The target was a plastocyanin/azurin family copper-binding protein from Halobacteria, possibly just one domain of it.

Target sequence: MAQETVKMEEYSFDPVRKTVSPDTAVVWKNVGSASHVVDSVQFHDVADQWQLRTQVLRSGDSAVYEFSEEGIYEYYCGLQGEDMCGVVLVGDVSLSKRLPCE

The starting binder was a 120-residue nanobody: DVQLVESGGGLVQPGGSLRLSCAASGDVFSIINMGWYRQAPGKQRELVATITRKGAELYADSVKGRFTISRDNAKNTVYLQMNSLRPEDTAVYYCNANPYYTVSDLYGYWGQGTLVTVSS

The two are predicted to dock like this:
Amino acid sequence: MAQETVKMEEYSFDPVRKTVSPDTAVVWKNVGSASHVVDSVQFHDVADQWQLRTQVLRSGDSAVYEFSEEGIYEYYCGLQGEDMCGVVLVGDVSLSKRLPCE
Amino acid sequence: DVQLVESGGGLVQPGGSLRLSCAASGDVFSIINMGWYRQAPGKQRELVATITRKGAELYADSVKGRFTISRDNAKNTVYLQMNSLRPEDTAVYYCNANPYYTVSDLYGYWGQGTLVTVSS
Repeated sequence: MAQETVKMEEYSFDPVRKTVSPDTAVVWKNVGSASHVVDSVQFHDVADQWQLRTQVLRSGDSAVYEFSEEGIYEYYCGLQGEDMCGVVLVGDVSLSKRLPCE
Repeated sequence: DVQLVESGGGLVQPGGSLRLSCAASGDVFSIINMGWYRQAPGKQRELVATITRKGAELYADSVKGRFTISRDNAKNTVYLQMNSLRPEDTAVYYCNANPYYTVSDLYGYWGQGTLVTVSS
């Protein structure tokens, strides 16, 4: 299974937009000092509904989620609010609309 | 509740191998991640490896290429194959099971630990 990383920094996900193939595990790693969470959301109607709500991730903690189906999977940090957000783009998909954190 | 029973620790020479096992019982259908952490004397407990129900593996950099985690969902058991062991791998190894996607030493259910000693 392929594996890709999204960093959680003090106030942002890096990268904000992450493209992966189906059957990829995405690892969110908190490299900052603040605590974060990864909460699934659907900002746009074109995006897919999904379920992820992590426990609090302190500095150095991670969360891992496996994406098996093509789609657009939006999320944000529930502790920081929607100004800290991101999207995982699985497969041959694109999101032309802006995220709240862009 | 989830109970975890570890086995397979012991004394081994540098370059040797060990295989750790951890069997889960109780509310096993809630478990998403299983894994291994270790704690050497005077050090903080650190991630060694985790594996999700679907088989995604995460390793600490210090053990990549030497350790392999695997999981038998039918037996609710996680294994750690430790090859090319070094004295720096000496620690108490703890099994962890977490009903969330989180990888952290703060959460989940823990075994009692099994001692691994790598020494001449």

The site centred on the target's Gln51–Arg58 loop and Asp61–Glu66 strand, with Met1, Gln3, Ala25 and Ser68 nearby. Numbering runs sequentially along each chain, not by an antibody scheme. Nothing was measured; all structures and binding effects were computed predictions.

In the starting design, which was the first lead, CDR2 met the target's Glu66 while CDR3 ran along the strand and loop. Each mutant was built on the current lead and compared with it.

With tyrosine in place of Leu58 (CDR2) and glutamine in place of Tyr101 (CDR3), the binder was predicted to bind far worse. No reliable pose emerged. Leu58 had only grazed the target, whereas Tyr101 had packed against its Leu52, Val64 and Tyr65, so losing the ring was a plausible but unproven cause.

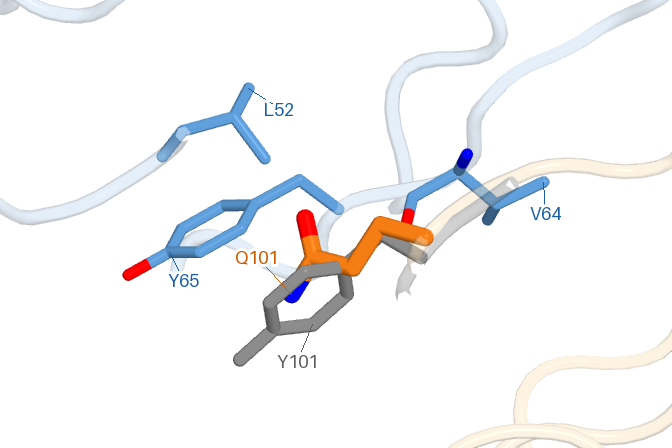
Glutamine in place of Tyr101, overlaid on the lead's pose near Leu52, Val64 and Tyr65, with old side chains gray, new ones orange and target residues blue. Throughout, dashed lines are the polar contacts of just the one model drawn; the discussion ignores those that don't recur across predictions.

The next mutant had leucine in place of Lys54 in CDR2; predicted affinity decreased. Leucine kept the packing on the target's Glu66 and added a backbone hydrogen bond there and contact with Met1. However, the binder's Asn98 and Thr102 lost side-chain hydrogen bonds to Gln55, which may have outweighed those gains.

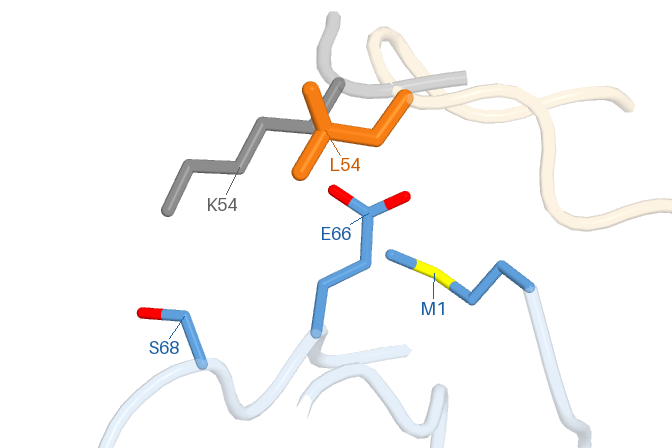
Leucine in place of Lys54, with the target's Met1, Glu66 and Ser68.

For asparagine in place of Ile32 (CDR1), phenylalanine in place of Thr52 and threonine in place of Glu57 (both CDR2), modelled affinity improved, giving a new lead. Phe52 traded a hydrogen bond to the target's Glu66 for packing on it, and kept contact with Val64. Thr57 made a backbone hydrogen bond to Gln3, and the binder's Lys54 gained bonds to Glu66 and Ser68. Position 32 made no steady contact either way. No single replacement could be credited.

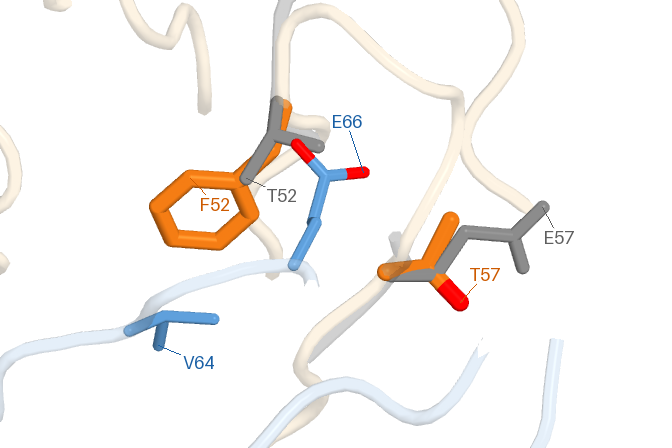
Phenylalanine in place of Thr52 and threonine in place of Glu57, with the target's Val64 and Glu66.

With isoleucine in place of Thr102 in CDR3, the binder was expected to bind worse. Isoleucine still packed on the target's Gln55 and Leu57, but lacked the hydroxyl to keep threonine's hydrogen bonds to Gln55. Other CDR3 contacts also slipped, suggesting that a polar group here helped seat the loop.

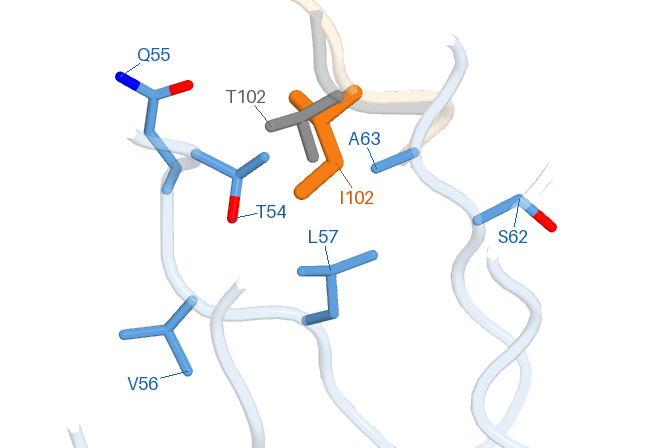
Isoleucine in place of Thr102, with the target's Gln55 and Leu57.

Another mutant carried tyrosine in place of Asn98 and arginine in place of Tyr107, both in CDR3; predicted affinity fell sharply. Both original residues had touched the target's Gln55, and Tyr107 had also packed and hydrogen-bonded at Val56. Disturbing that grip may have been responsible, though the mutant's pose was too uncertain to tell.

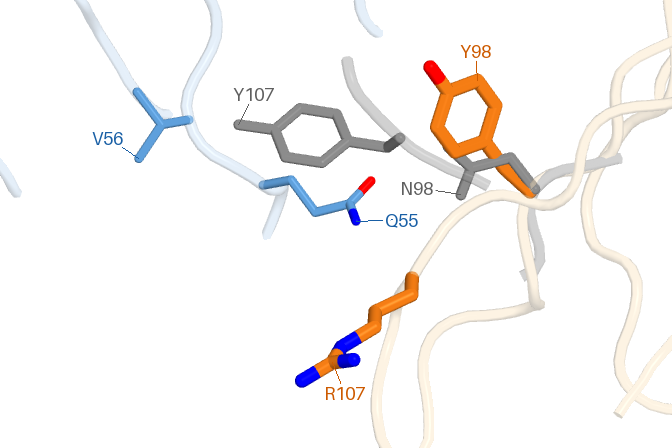
Tyrosine in place of Asn98 and arginine in place of Tyr107, overlaid on the lead's pose near the target's Gln55 and Val56.

For glutamate in place of Phe52 and valine in place of Gly55 in CDR2, computed affinity was greatly diminished, with no dependable pose. Glutamate would have put a negative charge beside the target's Glu66. Valine might have strained the turn where glycine's backbone had bonded to that same residue.

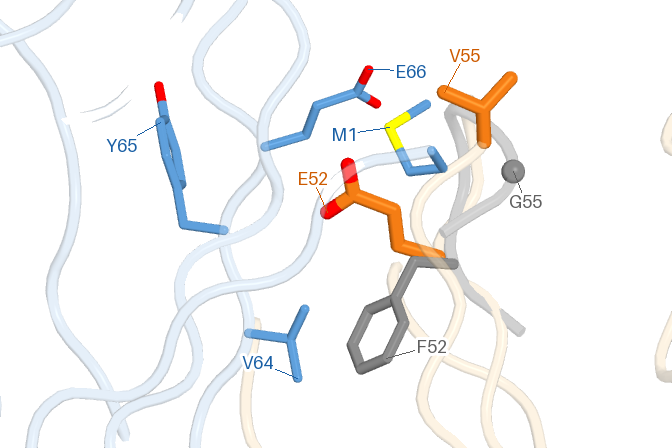
Glutamate in place of Phe52 and valine in place of Gly55, with the target's Val64 and Glu66.

With lysine in place of Leu58 and aspartate in place of Tyr107, the binder was predicted to bind much worse and could not be placed reliably. Leu58 had been resting on the target's Val27, and Tyr107 on Gln55 and Val56. Both replacements put charges against uncharged surface, and either could have been costly.

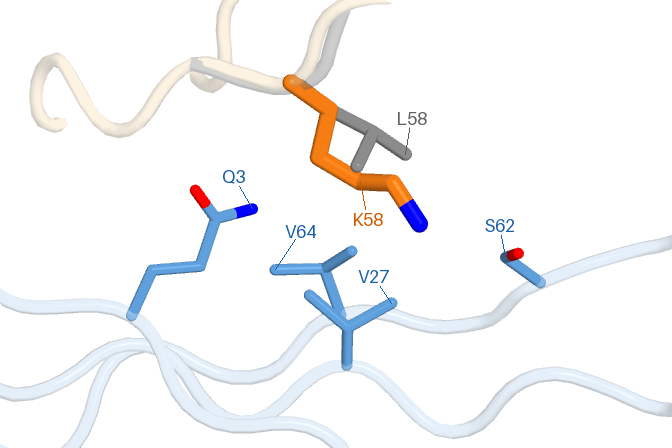
Lysine in place of Leu58, overlaid on the lead's pose near the target's Val27 and Val64.

A further mutant had aspartate in place of Thr102; predicted affinity increased, and it became the current lead. Aspartate kept the hydrogen bond to the backbone of the target's Gln55 and extended the packing to Thr54. A small polar residue apparently suited this spot. Still, the bond to Gln55's side chain went, as did the binder's Ser104 bond to Asp61, so contacts only partly explained the gain.

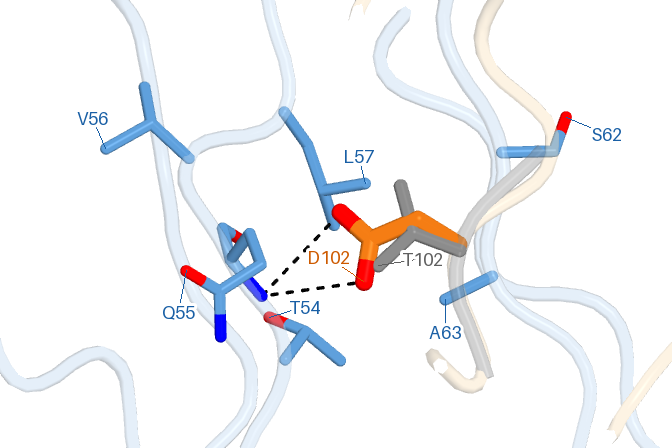
Aspartate in place of Thr102, with the target's Thr54, Gln55 and Leu57.

For tyrosine in place of Val103 and leucine in place of Tyr107 in CDR3, modelled affinity dropped steeply, leaving no trustworthy pose. Val103 had paired backbone to backbone with the target's Ser62, where a ring may have been too bulky. Leucine also removed the tyrosine that had bonded to Val56's backbone.

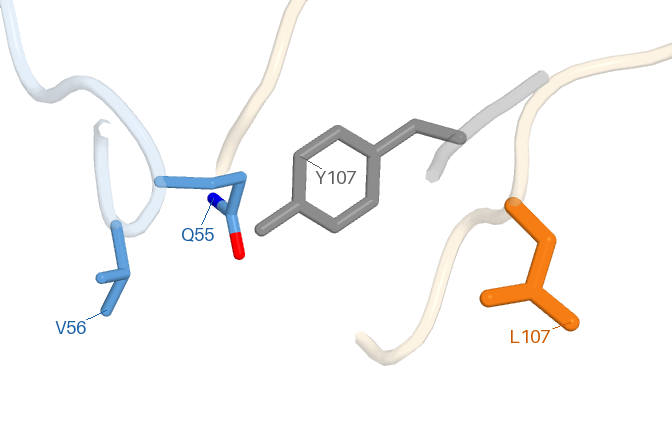
Leucine in place of Tyr107, overlaid on the lead's pose near the target's Gln55 and Val56.

With leucine in place of Lys54 and arginine in place of Leu106 (CDR3), the binder was expected to bind better, and this became the current lead. Leu54 gave up a bond to the target's Ser68 and packed on Met1. Arg106 kept the packing on Arg58 despite their like charges, and added a salt bridge to Asp61 and a hydrogen bond to Val56's backbone. The binder's Asp102 loosened from Gln55. Since Leu54 alone had scored poorly in an earlier background, arginine was the likelier contributor, though it was not isolated.

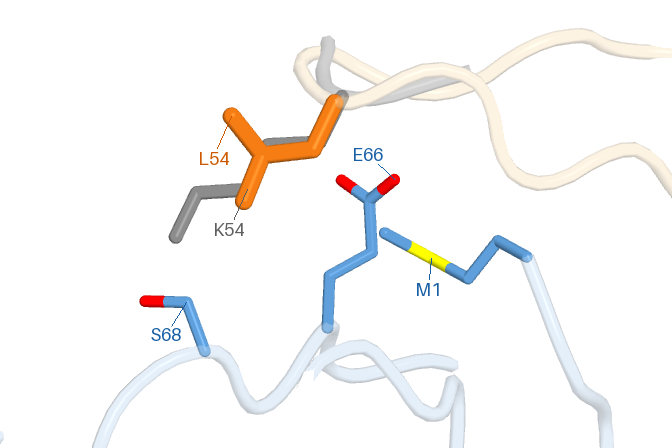
Leucine in place of Lys54, with the target's Met1, Glu66 and Ser68.

The following mutant carried asparagine in place of Phe52 and glutamine in place of Val103; predicted affinity decreased greatly, and its pose was unresolved. Asparagine offered less nonpolar surface to the target's Val64, while glutamine may have unsettled the backbone pairing with Ser62.

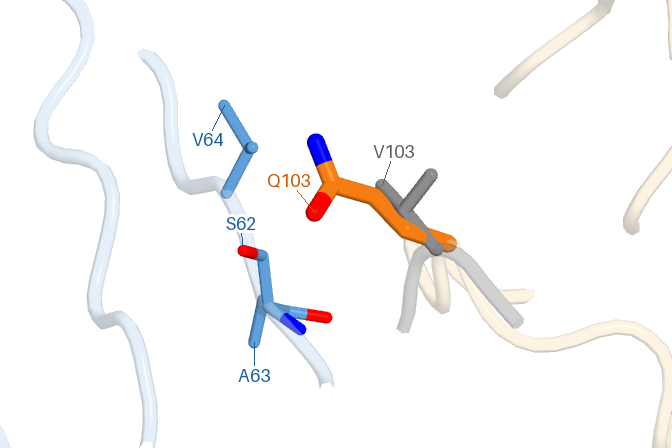
Glutamine in place of Val103, overlaid on the lead's pose near the target's Ser62, Ala63 and Val64.

For arginine in place of Ala56 (CDR2), lysine in place of Asp102 and asparagine in place of Arg106, computed affinity was far lower, without a credible pose. Ala56 had sat against the target's Glu66, perhaps too snugly for arginine, and asparagine could not form the Asp61 salt bridge. Asp102 had been making only glancing contact.

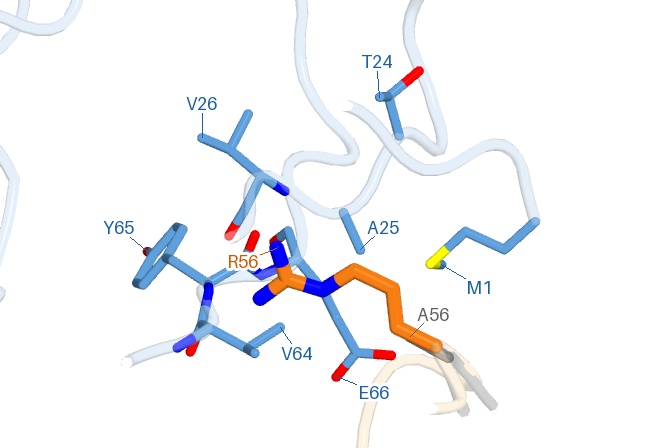
Arginine in place of Ala56, overlaid on the lead's pose near the target's Ala25, Val64 and Glu66.

With leucine in place of Ile31 (CDR1), threonine in place of Phe52 and glutamate in place of Arg106, the binder was predicted to bind far worse. No clear pose remained. Ile31 had made no steady contact, so suspicion fell on the lost ring and on the charge reversal facing the target's Asp61.

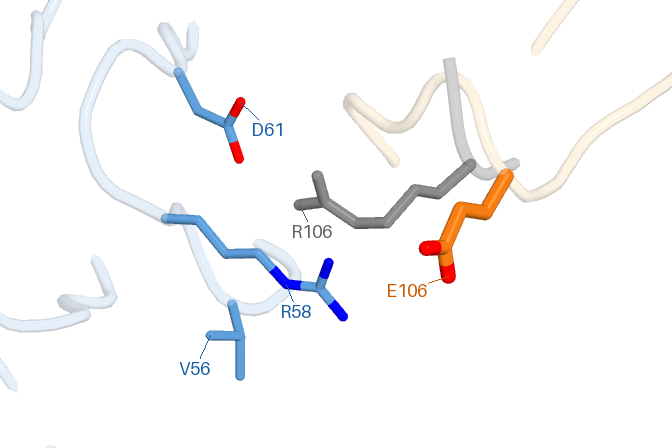
Glutamate in place of Arg106, overlaid on the lead's pose near the target's Val56, Arg58 and Asp61.

Another mutant combined histidine in place of Thr57, glutamine in place of Tyr100 (CDR3) and glutamate in place of Asp102; predicted affinity decreased. Yet His57 bonded through its backbone to the target's Gln3, Gln100 still packed on Gln55, and Glu102 restored hydrogen bonds to Gln55. The binder's Asp105 drew near the like-charged Asp61, but otherwise the contacts offered little explanation.

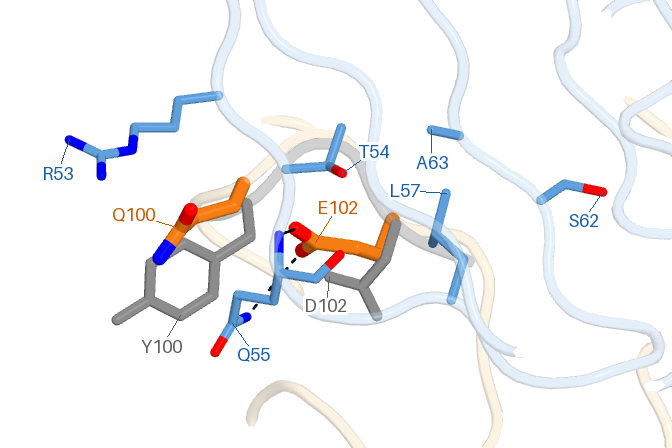
Glutamine in place of Tyr100 and glutamate in place of Asp102, with the target's Gln55 and Leu57.

For serine in place of Leu54, modelled affinity was greatly diminished. Serine still touched the target's Met1 and hydrogen-bonded to Glu66, but the binder's Phe52, Arg53 and Gly55 all lost contacts with Glu66. A larger side chain, whether leucine or lysine, seemed to help hold CDR2 there.

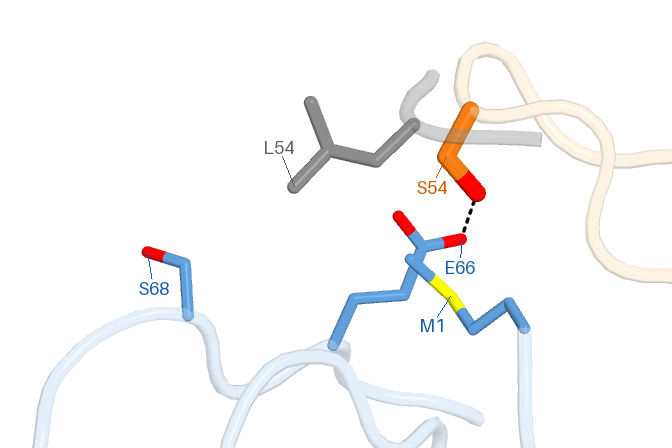
Serine in place of Leu54, with the target's Met1, Glu66 and Ser68.

With tryptophan in place of Arg106, the binder was expected to bind much worse. Tryptophan packed on the target's Arg58 but lost the Asp61 salt bridge and the Val56 hydrogen bond, and renewed contacts from the binder's Asp102 did not compensate. This single replacement suggested that arginine's polar interactions mattered more than bulk.

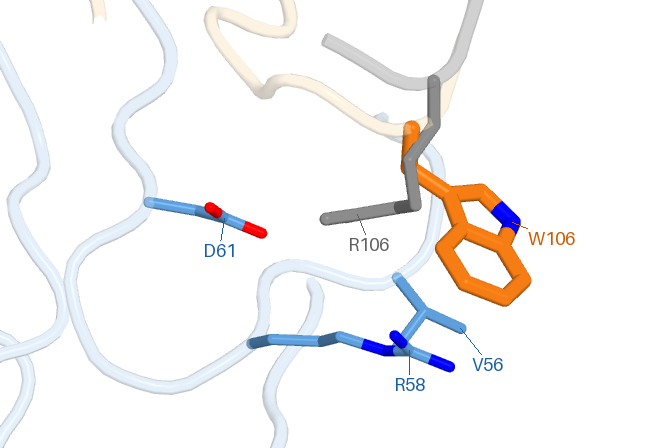
Tryptophan in place of Arg106, with the target's Val56, Arg58 and Asp61.

The next mutant had lysine in place of Leu54, glutamate in place of Thr57 and glycine in place of Arg106; predicted affinity fell sharply. Lys54 regained the target's Ser68 but left Met1, and Glu57 made a backbone bond to Gln3. Gly106 made no steady contact, again pointing to the loss of arginine, although the other replacements may have contributed.

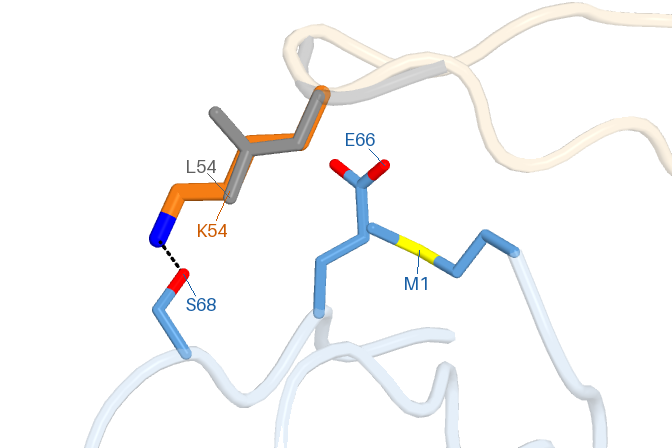
Lysine in place of Leu54, with the target's Met1, Glu66 and Ser68.

For leucine in place of Tyr101 and phenylalanine in place of Tyr107, computed affinity was far lower. Leu101 kept the backbone pairing with the target's Val64 and the packing on Leu52, but no longer reached Tyr65. Phe107 packed on Gln55 as before. The lost aromatic contact was the visible difference, though the missing hydroxyl at 107 could also have mattered.

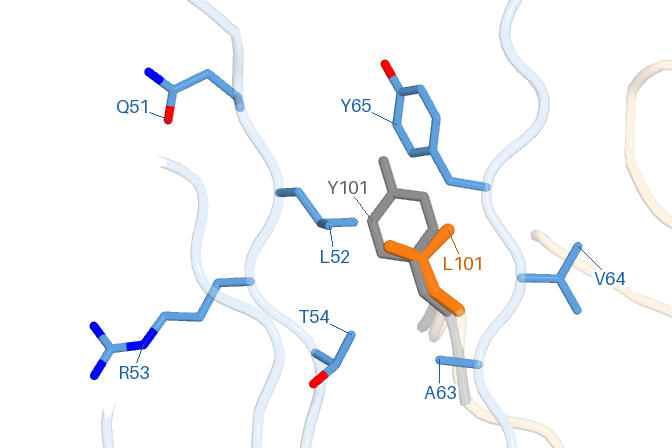
Leucine in place of Tyr101, with the target's Leu52, Val64 and Tyr65.

The best design overall was therefore the lead that introduced Arg106. It carried Asn32, Phe52, Leu54, Thr57, Asp102 and Arg106, and was predicted to bind far better than the starting nanobody, with a confidently modelled interface.

Final sequence: DVQLVESGGGLVQPGGSLRLSCAASGDVFSINNMGWYRQAPGKQRELVATIFRLGATLYADSVKGRFTISRDNAKNTVYLQMNSLRPEDTAVYYCNANPYYDVSDRYGYWGQGTLVTVSS

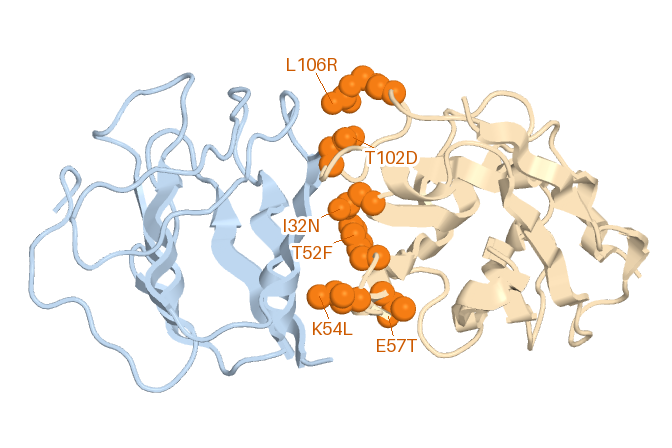
The final complex, with the target pale blue, the binder pale orange and side chains that differ from the start as orange spheres.

The predictions favored a binder that gripped the target's strand through backbone hydrogen bonds, from binder residues 53–56 to Glu66, Tyr101 to Val64 and Val103 to Ser62. The clearest side-chain preferences were arginine at 106, reaching Asp61 and Val56, and a sizeable residue such as leucine at 54. Aspartate did best at 102, despite ending with little direct contact. Combined replacements gave weaker support for aromatic rings at 52 over Val64, at 101 against Leu52 and Tyr65, and at 100 and 107 on Gln55.

The predictions disfavored serine at 54, isoleucine at 102 and giving up the salt bridge at 106. More tentatively, they argued against acidic residues facing the target's Asp61 or Glu66, and against larger side chains at binder positions 55, 56 and 103, where the two chains lay close together.